Designing a minibinder against the toxin RelE

The target is RelE, the toxin of a bacterial addiction module, or possibly one domain of it. Its binding site is a largely helical surface bordered by a strand, with hydrophobic side chains set among lysines and arginines.

Target sequence: MYKIDITKAAGKFIKKLPPKQYRQVVSTILALRENPKPNDSKQLSGYSEYYRVDIGEYRIVYRFDNDTVYIAVIGNRNDDEVYRRFKQQNQ

Starting minibinder, 73 residues: ENYIAEVKKEDGDYVVDMVDLGEPDLETHAVLTEDGEPFALIYDKKKDSYTATNDDKELIKLHKKIVEKAKAQ

In silico complex, binder last:
Amino acid sequence: MYKIDITKAAGKFIKKLPPKQYRQVVSTILALRENPKPNDSKQLSGYSEYYRVDIGEYRIVYRFDNDTVYIAVIGNRNDDEVYRRFKQQNQ
Amino acid sequence: ENYIAEVKKEDGDYVVDMVDLGEPDLETHAVLTEDGEPFALIYDKKKDSYTATNDDKELIKLHKKIVEKAKAQ
Repeated sequence: MYKIDITKAAGKFIKKLPPKQYRQVVSTILALRENPKPNDSKQLSGYSEYYRVDIGEYRIVYRFDNDTVYIAVIGNRNDDEVYRRFKQQNQ
Repeated sequence: ENYIAEVKKEDGDYVVDMVDLGEPDLETHAVLTEDGEPFALIYDKKKDSYTATNDDKELIKLHKKIVEKAKAQ
């Protein structure tokens, strides 16, 4: 089972979610411990190491090695801000 | 609508309750599961990041920390 590492920014985003969305997002992250490439995951365009999964209105951008799933950014899936923040972190 | 989940073990069962403590502590954050066991996000100062856990010992330790912090306020 993989370990979970969530960036400080992603963690702060999760903590501000309403209770239902909070539970949905965290449950999705915990499921990545058993399978970091679920059937509904996709590689992030332009970044072969990174994947994304969507839950409700939200998108979770992450990568993983043999040991740990690293949650990089979480945001609204219809908002380009997720990709802007992700690009800033990876430059 | 900030919240923190209080997790405690009673007679072999988890009891999880939503407790509004105002602004959540960045270092301590307990959460509810949707359909099962409780879990928590825990800030790790060494990594400057969060971890997630559903381990009994960690959840009980977090619950004690939350209760003590609430009493100090």

At the start, binder Y50 in strand 5 pairs backbone to backbone with target I6 and lies against target K8, G11 and K15. Beside it, binder D48 forms a salt bridge with target K8, and binder S49 hydrogen-bonds to target D5. In strand 4, binder F39 meets target V26 and L30, and binder L41 meets target I14. Strand 3 brings binder H29 and V31 against target Y22.

All structures and binding outcomes here are computed predictions, not measurements. Each round makes substitutions in the baseline, meaning the best binder up to that point.

Round 1. Swapping in H29W+L32Q is predicted to weaken binding. In strand 3 of the baseline, H29 rests against target K15 and Y22, while L32 only grazes target R23. The variant cannot be placed reliably on the target, so its contacts are unknown. Tryptophan may be too bulky for the histidine's place, but the effects of the two substitutions cannot be separated. Neither is kept.

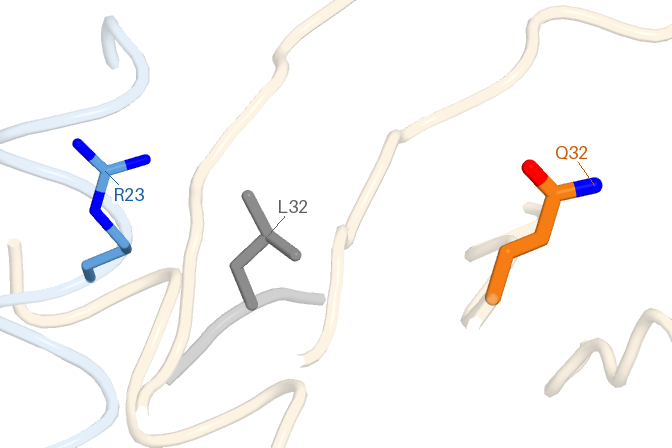
L32Q near target R23, with the variant overlaid on the earlier pose; in close-ups the old side chain is gray, the new one orange and target residues blue. Each close-up shows one of several predicted models, with close polar atoms joined by dashes; only those that persist from model to model count as bonds in the text.

Round 2. The L41E variant's predicted affinity sinks far below the baseline. Binder L41, in strand 4, makes a hydrophobic contact with target I14, and the glutamate variant yields no dependable model of the complex. A likely reason is the cost of stripping water from a carboxylate to set it against a nonpolar surface. Leucine stays.

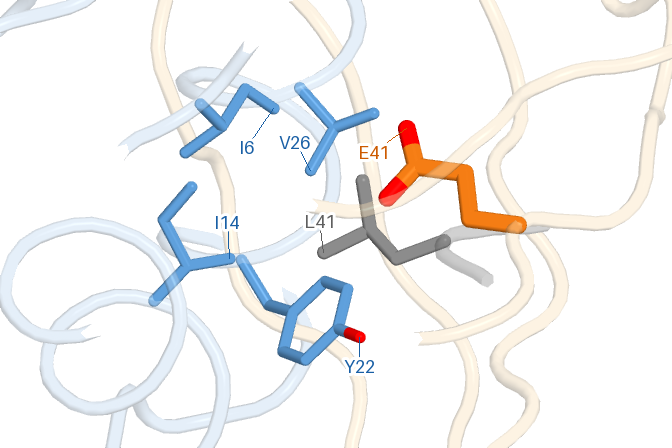
L41E overlaid on the earlier pose, with target I6, I14, Y22 and V26.

Round 3. Following L21K+D55E, the modelled complex shows greatly improved binding. Both positions lie in binder loops and have no lasting target contact beforehand. K21 still has none, but E55 forms a salt bridge with target R33, plausibly because glutamate reaches one methylene farther than aspartate. Binder E10, D13 and V31 also gain contact with target P19. The bridge is an attractive explanation, although neither substitution is tested alone. Both enter the baseline.

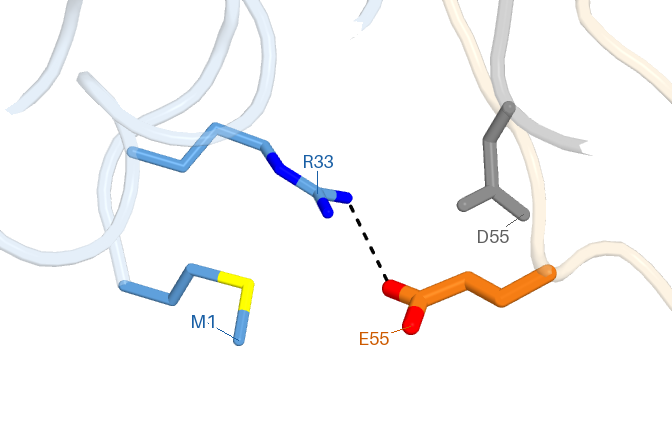
D55E with target M1 and R33, the old binder overlaid on the new pose.

Round 4. Introducing A52W is expected to leave a much weaker binder. In strand 5, A52 lightly brushes target I4, I6, V26 and L30. Tryptophan presses against V26 and L30, but binder V31 loses target R23 and binder L41 loses its backbone hydrogen bond to target Y22. The large ring probably wedges the neighboring strands away from the target helix. Alanine is retained.

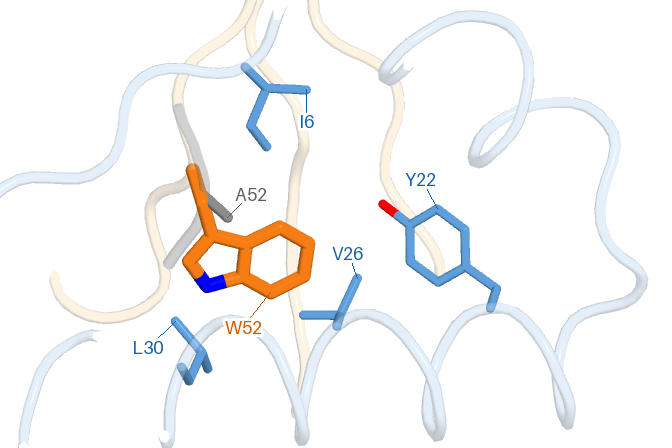
A52W with target I6, Y22, V26 and L30.

Round 5. The computed affinity of E10M+A52Y falls below the baseline. In strand 1, M10 touches target P19 as glutamate does. Binder Y52 reaches target V26 and L30, while binder V31 again loses target R23. Binder L41 gains target K15 but gives up both packing and hydrogen bonding with target Y22. The resemblance to A52W suggests that an aromatic ring fits poorly here, though E10M may contribute. The pair is dropped.

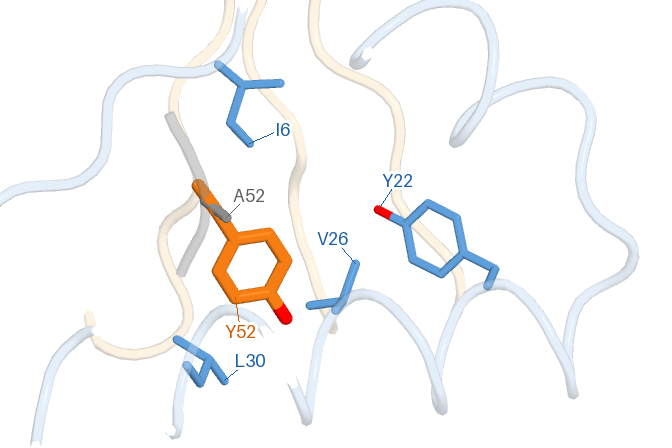
A52Y with target I6, Y22, V26 and L30.

Round 6. After H29Y+A40W, predicted binding is severely impaired. In strand 3, Y29 still lies against target K15 and Y22 and adds a hydrogen bond to the K15 backbone, but the backbone hydrogen bond to Y22 disappears. In strand 4, W40 makes as little contact with target Y22 as alanine does, and binder V31 separates from target R23. Either larger ring could be shifting the sheet, and neither is kept.

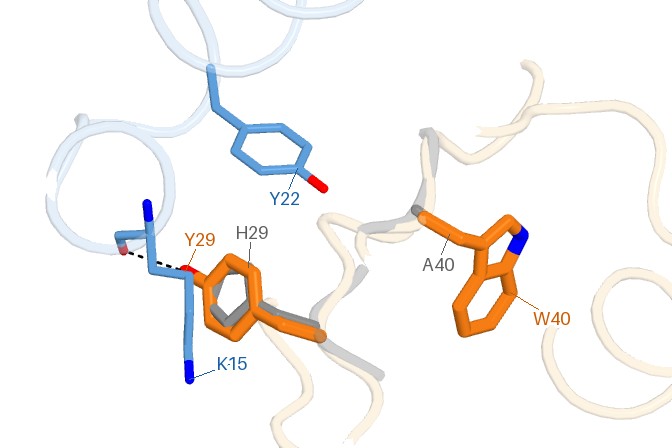
H29Y+A40W with target K15 and Y22.

Round 7. Swapping in T33W+D48Y is predicted to weaken binding sharply. In the baseline, T33 in strand 3 sits against target R23, and D48 in strand 5 pairs with target K8. No trustworthy placement emerges for the variant. Tyrosine cannot supply the charge for that salt bridge, and tryptophan may crowd R23, so either could be responsible. The baseline stands.

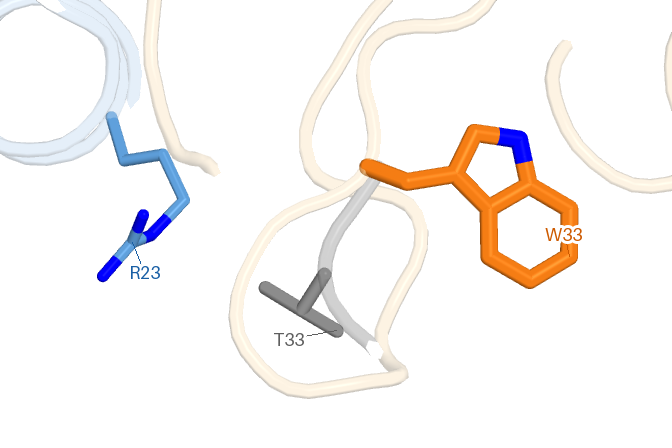
T33W overlaid on the earlier pose, with target R23.

Round 8. The F39W variant's predicted affinity rises above the baseline. This strand 4 residue keeps its backbone hydrogen bond to target Y22 and its packing against target Y22, R23 and V26, and it adds a hydrogen bond to target S27. Binder Y43 also comes to rest on target K8. Unlike phenylalanine, tryptophan has a ring NH, which probably suits a hydrophobic patch with a serine at its edge. F39W is carried forward.

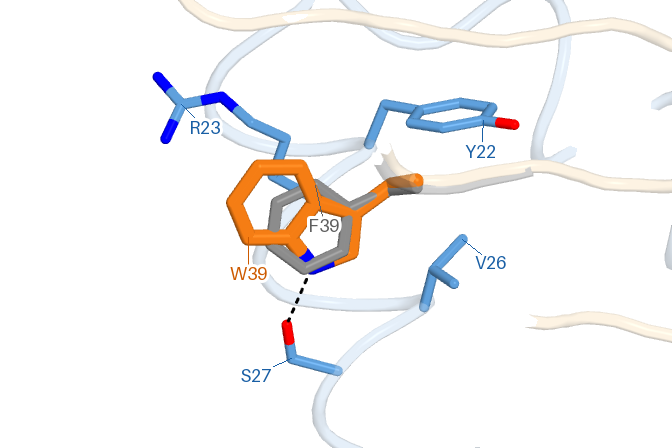
F39W with target Y22, R23, V26 and S27.

Round 9. Following D44S, the modelled complex shows essentially unchanged binding. Neither aspartate nor serine at this strand 4 position holds a contact with the target, which may explain why the charge is dispensable. Binder L41 picks up target V26 without evident benefit. The baseline keeps D44 in this round.

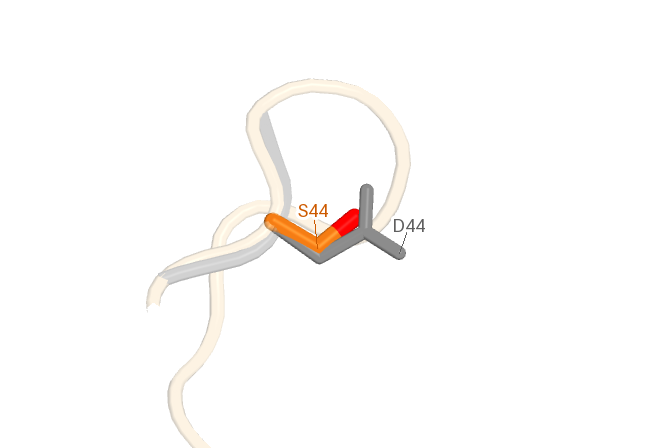
D44S, with no target residue near enough to draw.

Round 10. Introducing D48E+Y50R is expected to give a far weaker binder. Both sit in strand 5, where D48 bridges to target K8, and Y50 pairs with the backbone of target I6 while covering target I6, K8, G11 and K15. The variant's position on the target is uncertain. Glutamate preserves the charge, so trading a flat ring for a positive side chain among lysines seems the likelier cause, though it is not isolated. Both are discarded.

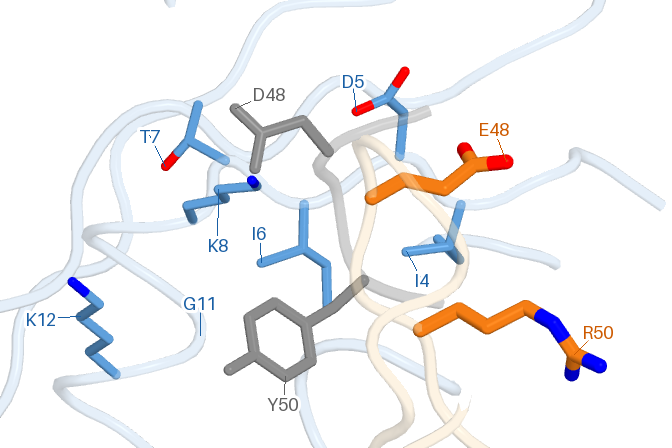
D48E+Y50R with target residues including D5, I6, K8, G11 and K12.

Round 11. The computed affinity of D11L drops far below the baseline. Binder D11 lies in a loop against target P19, and the leucine variant has no reliable bound arrangement. Leucine might seem a good partner for proline, so that contact does not explain the loss. Aspartate often stabilizes tight turns and may be shaping this one. It stays.

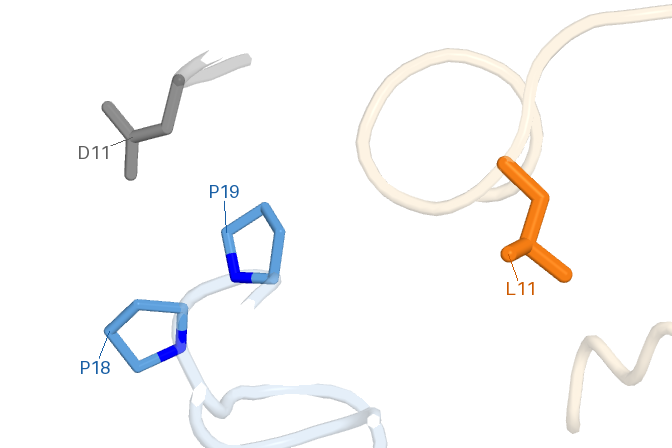
D11L overlaid on the earlier pose, with target P18 and P19.

Round 12. After W39Q, predicted binding is about the same. Glutamine no longer packs against target Y22, but it preserves the backbone hydrogen bond to that residue, the contact with target R23 and V26, and the hydrogen bond to target S27. Reach and a polar group therefore seem to matter more here than aromatic character. With no gain, W39 remains in the baseline.

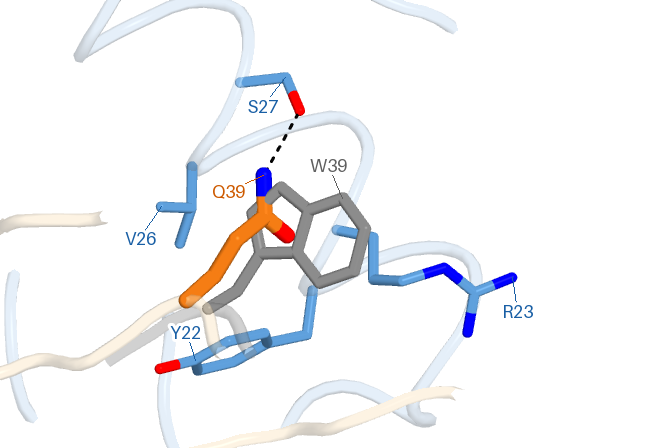
W39Q with target Y22, R23, V26 and S27.

Round 13. Swapping in W39S+Y43S is predicted to leave a weaker binder. S39 retains only the backbone hydrogen bond to target Y22, losing the packing on the helix and the bond to target S27. Farther along strand 4, S43 loses touch with target K8. Serine is probably too short to span either gap, but the share of each loss is unknown. Both aromatic residues stay.

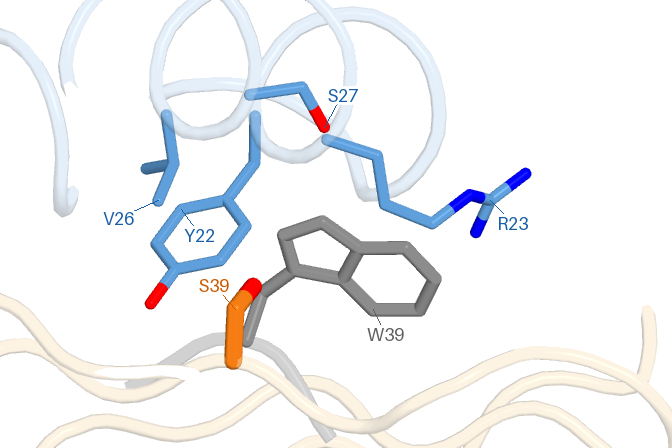
W39S with target Y22, R23, V26 and S27.

Round 14. The D13W+Y50G variant's modelled affinity sinks far below the baseline. In strand 2, D13 touches target P19 and forms a salt bridge with target R23, which tryptophan cannot make. Glycine at binder position 50 removes the ring covering target I6, K8, G11 and K15, and may loosen the strand pairing. The variant cannot be positioned with confidence, and either change could account for that. Neither is adopted.

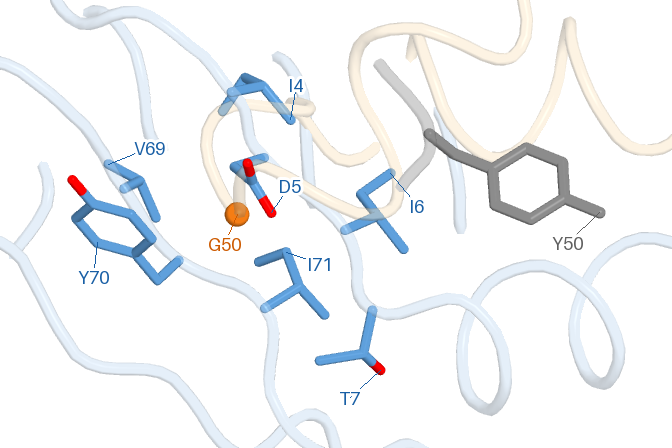
Y50G overlaid on the earlier pose, with target residues including I4, D5, I6 and T7.

Round 15. Following A30S+D48I, the modelled complex shows impaired binding. In strand 3, S30 only skims target Y22, as alanine does. Binder I48 lies against target K8 but cannot pair with its charge. The missing salt bridge is the most visible change and a plausible cause, although an effect of A30S is not excluded. The baseline is unchanged.

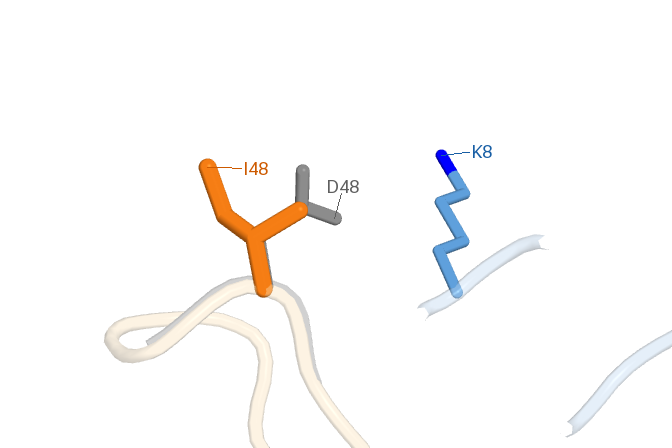
D48I with target K8.

Round 16. Introducing E10M+T53M is expected to weaken binding. Binder M10 keeps the contact with target P19, and M53 in strand 5 remains, like threonine, at the fringe of target L30. Elsewhere, binder L41 gains target V26, while binder W39 stops packing against target Y22. These small shifts do not clearly explain the result. E10M is also part of round 5, but is never tested alone. Both methionines are dropped.

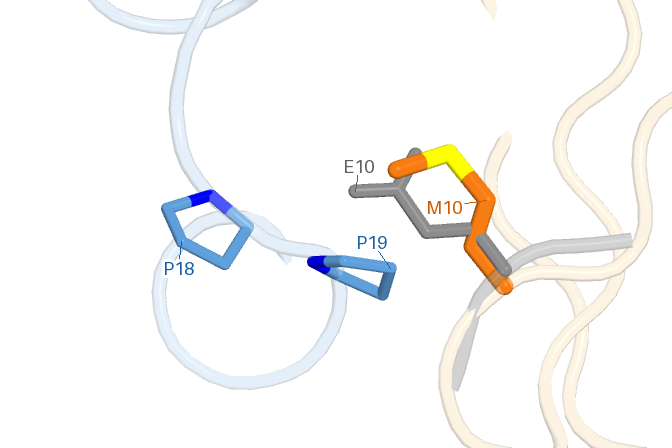
E10M with target P18 and P19.

Round 17. The predicted affinity of P38F+D44S climbs above the baseline. Neither strand 4 position has a persistent target contact before or after. Binder L41 gains target V26, and binder W39 loses its backbone hydrogen bond to target Y22. Since D44S alone gives the same L41 contact without benefit, the gain appears to need P38F, by itself or with S44. The contacts do not explain it, though replacing proline may make the strand more regular. Both are carried forward.

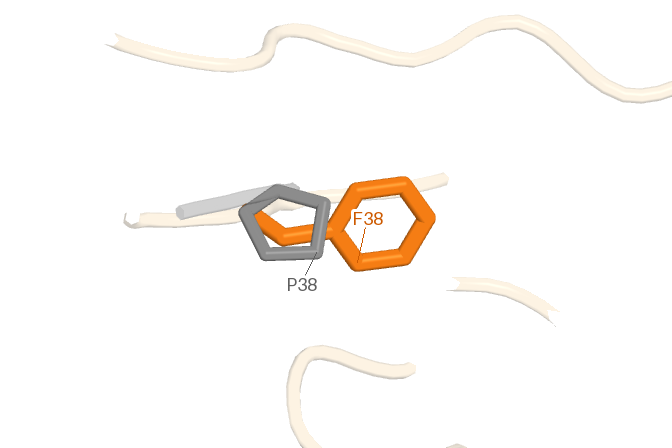
P38F, with no target residue near enough to draw.

Round 18. After S49K+H63F, computed binding stays roughly level. In strand 5, the hydrogen bond from S49 to target D5 gives way to a salt bridge and packing from K49. Binder position 63, in the helix, makes no regular target contact with either side chain. The new charge pair may simply be worth about as much as the bond it replaces. The pair is not adopted.

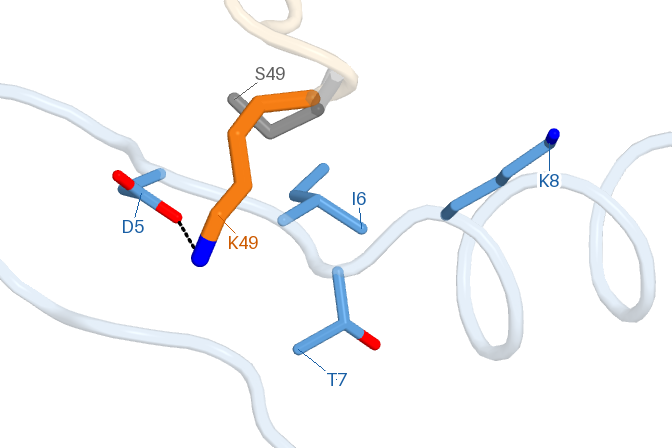
S49K with target D5, I6, T7 and K8.

Round 19. Swapping in V15L+L41F is predicted to leave a much weaker binder. Position 15 in strand 2 stays marginal to target P19. Binder F41 keeps target G11, I14 and Y22 and adds I6 and K15, but loses V26 and the backbone hydrogen bond to Y22. Binder H29 also stops packing against target Y22, and binder Y43 leaves target K8. The ring probably overfills the leucine's space, though V15L could also disturb the fold. Neither is kept.

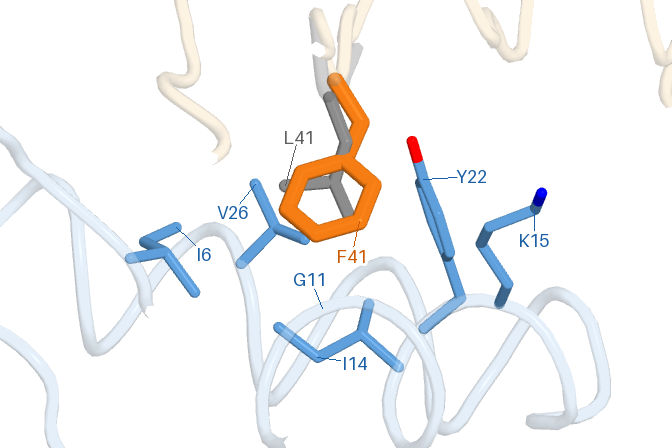
L41F with target I6, G11, I14, K15, Y22 and V26.

The best design is the round 17 baseline, which carries L21K+P38F+F39W+D44S+D55E. Its interface is modelled with confidence, and it is predicted to bind far better than the start.

Final sequence: ENYIAEVKKEDGDYVVDMVDKGEPDLETHAVLTEDGEFWALIYSKKKDSYTATNEDKELIKLHKKIVEKAKAQ

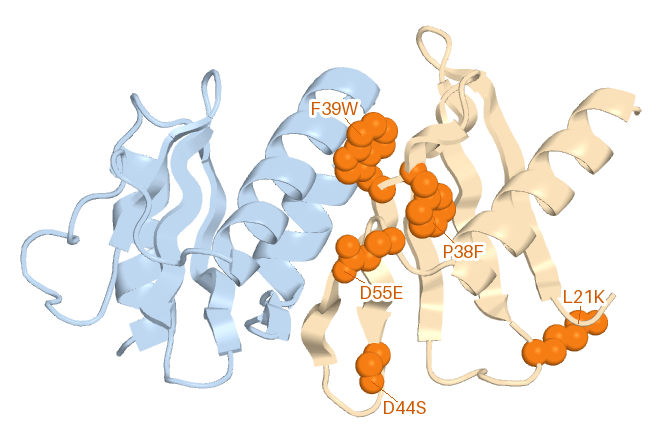
The whole final complex, with the target pale blue, the binder pale orange and side chains that differ from the start as orange spheres.

The predictions favor a binder sheet that pairs with the target strand at I6 and lies closely over target Y22. At its center they favor leucine at binder position 41, tyrosine at 50, histidine at 29 and a small residue at 52. Position 39 does best with a side chain that covers target R23 and V26 and hydrogen-bonds to S27, as tryptophan and glutamine both do. Next to it, phenylalanine is preferred to proline at 38, at least alongside S44.

Around the rim, the favored designs match acids to the target's basic residues: binder D48 to target K8, binder D13 to target R23, and binder E55 to target R33. Binder position 49 appears to accept serine or lysine opposite target D5. Many of these preferences rest on paired substitutions and are less certain for it. The clearest things to avoid, each tested alone, are glutamate at 41, tryptophan at 52 and leucine in place of loop residue D11. More broadly, the predictions disfavor extra bulk that gains local contact while pulling neighboring residues off target Y22 and R23.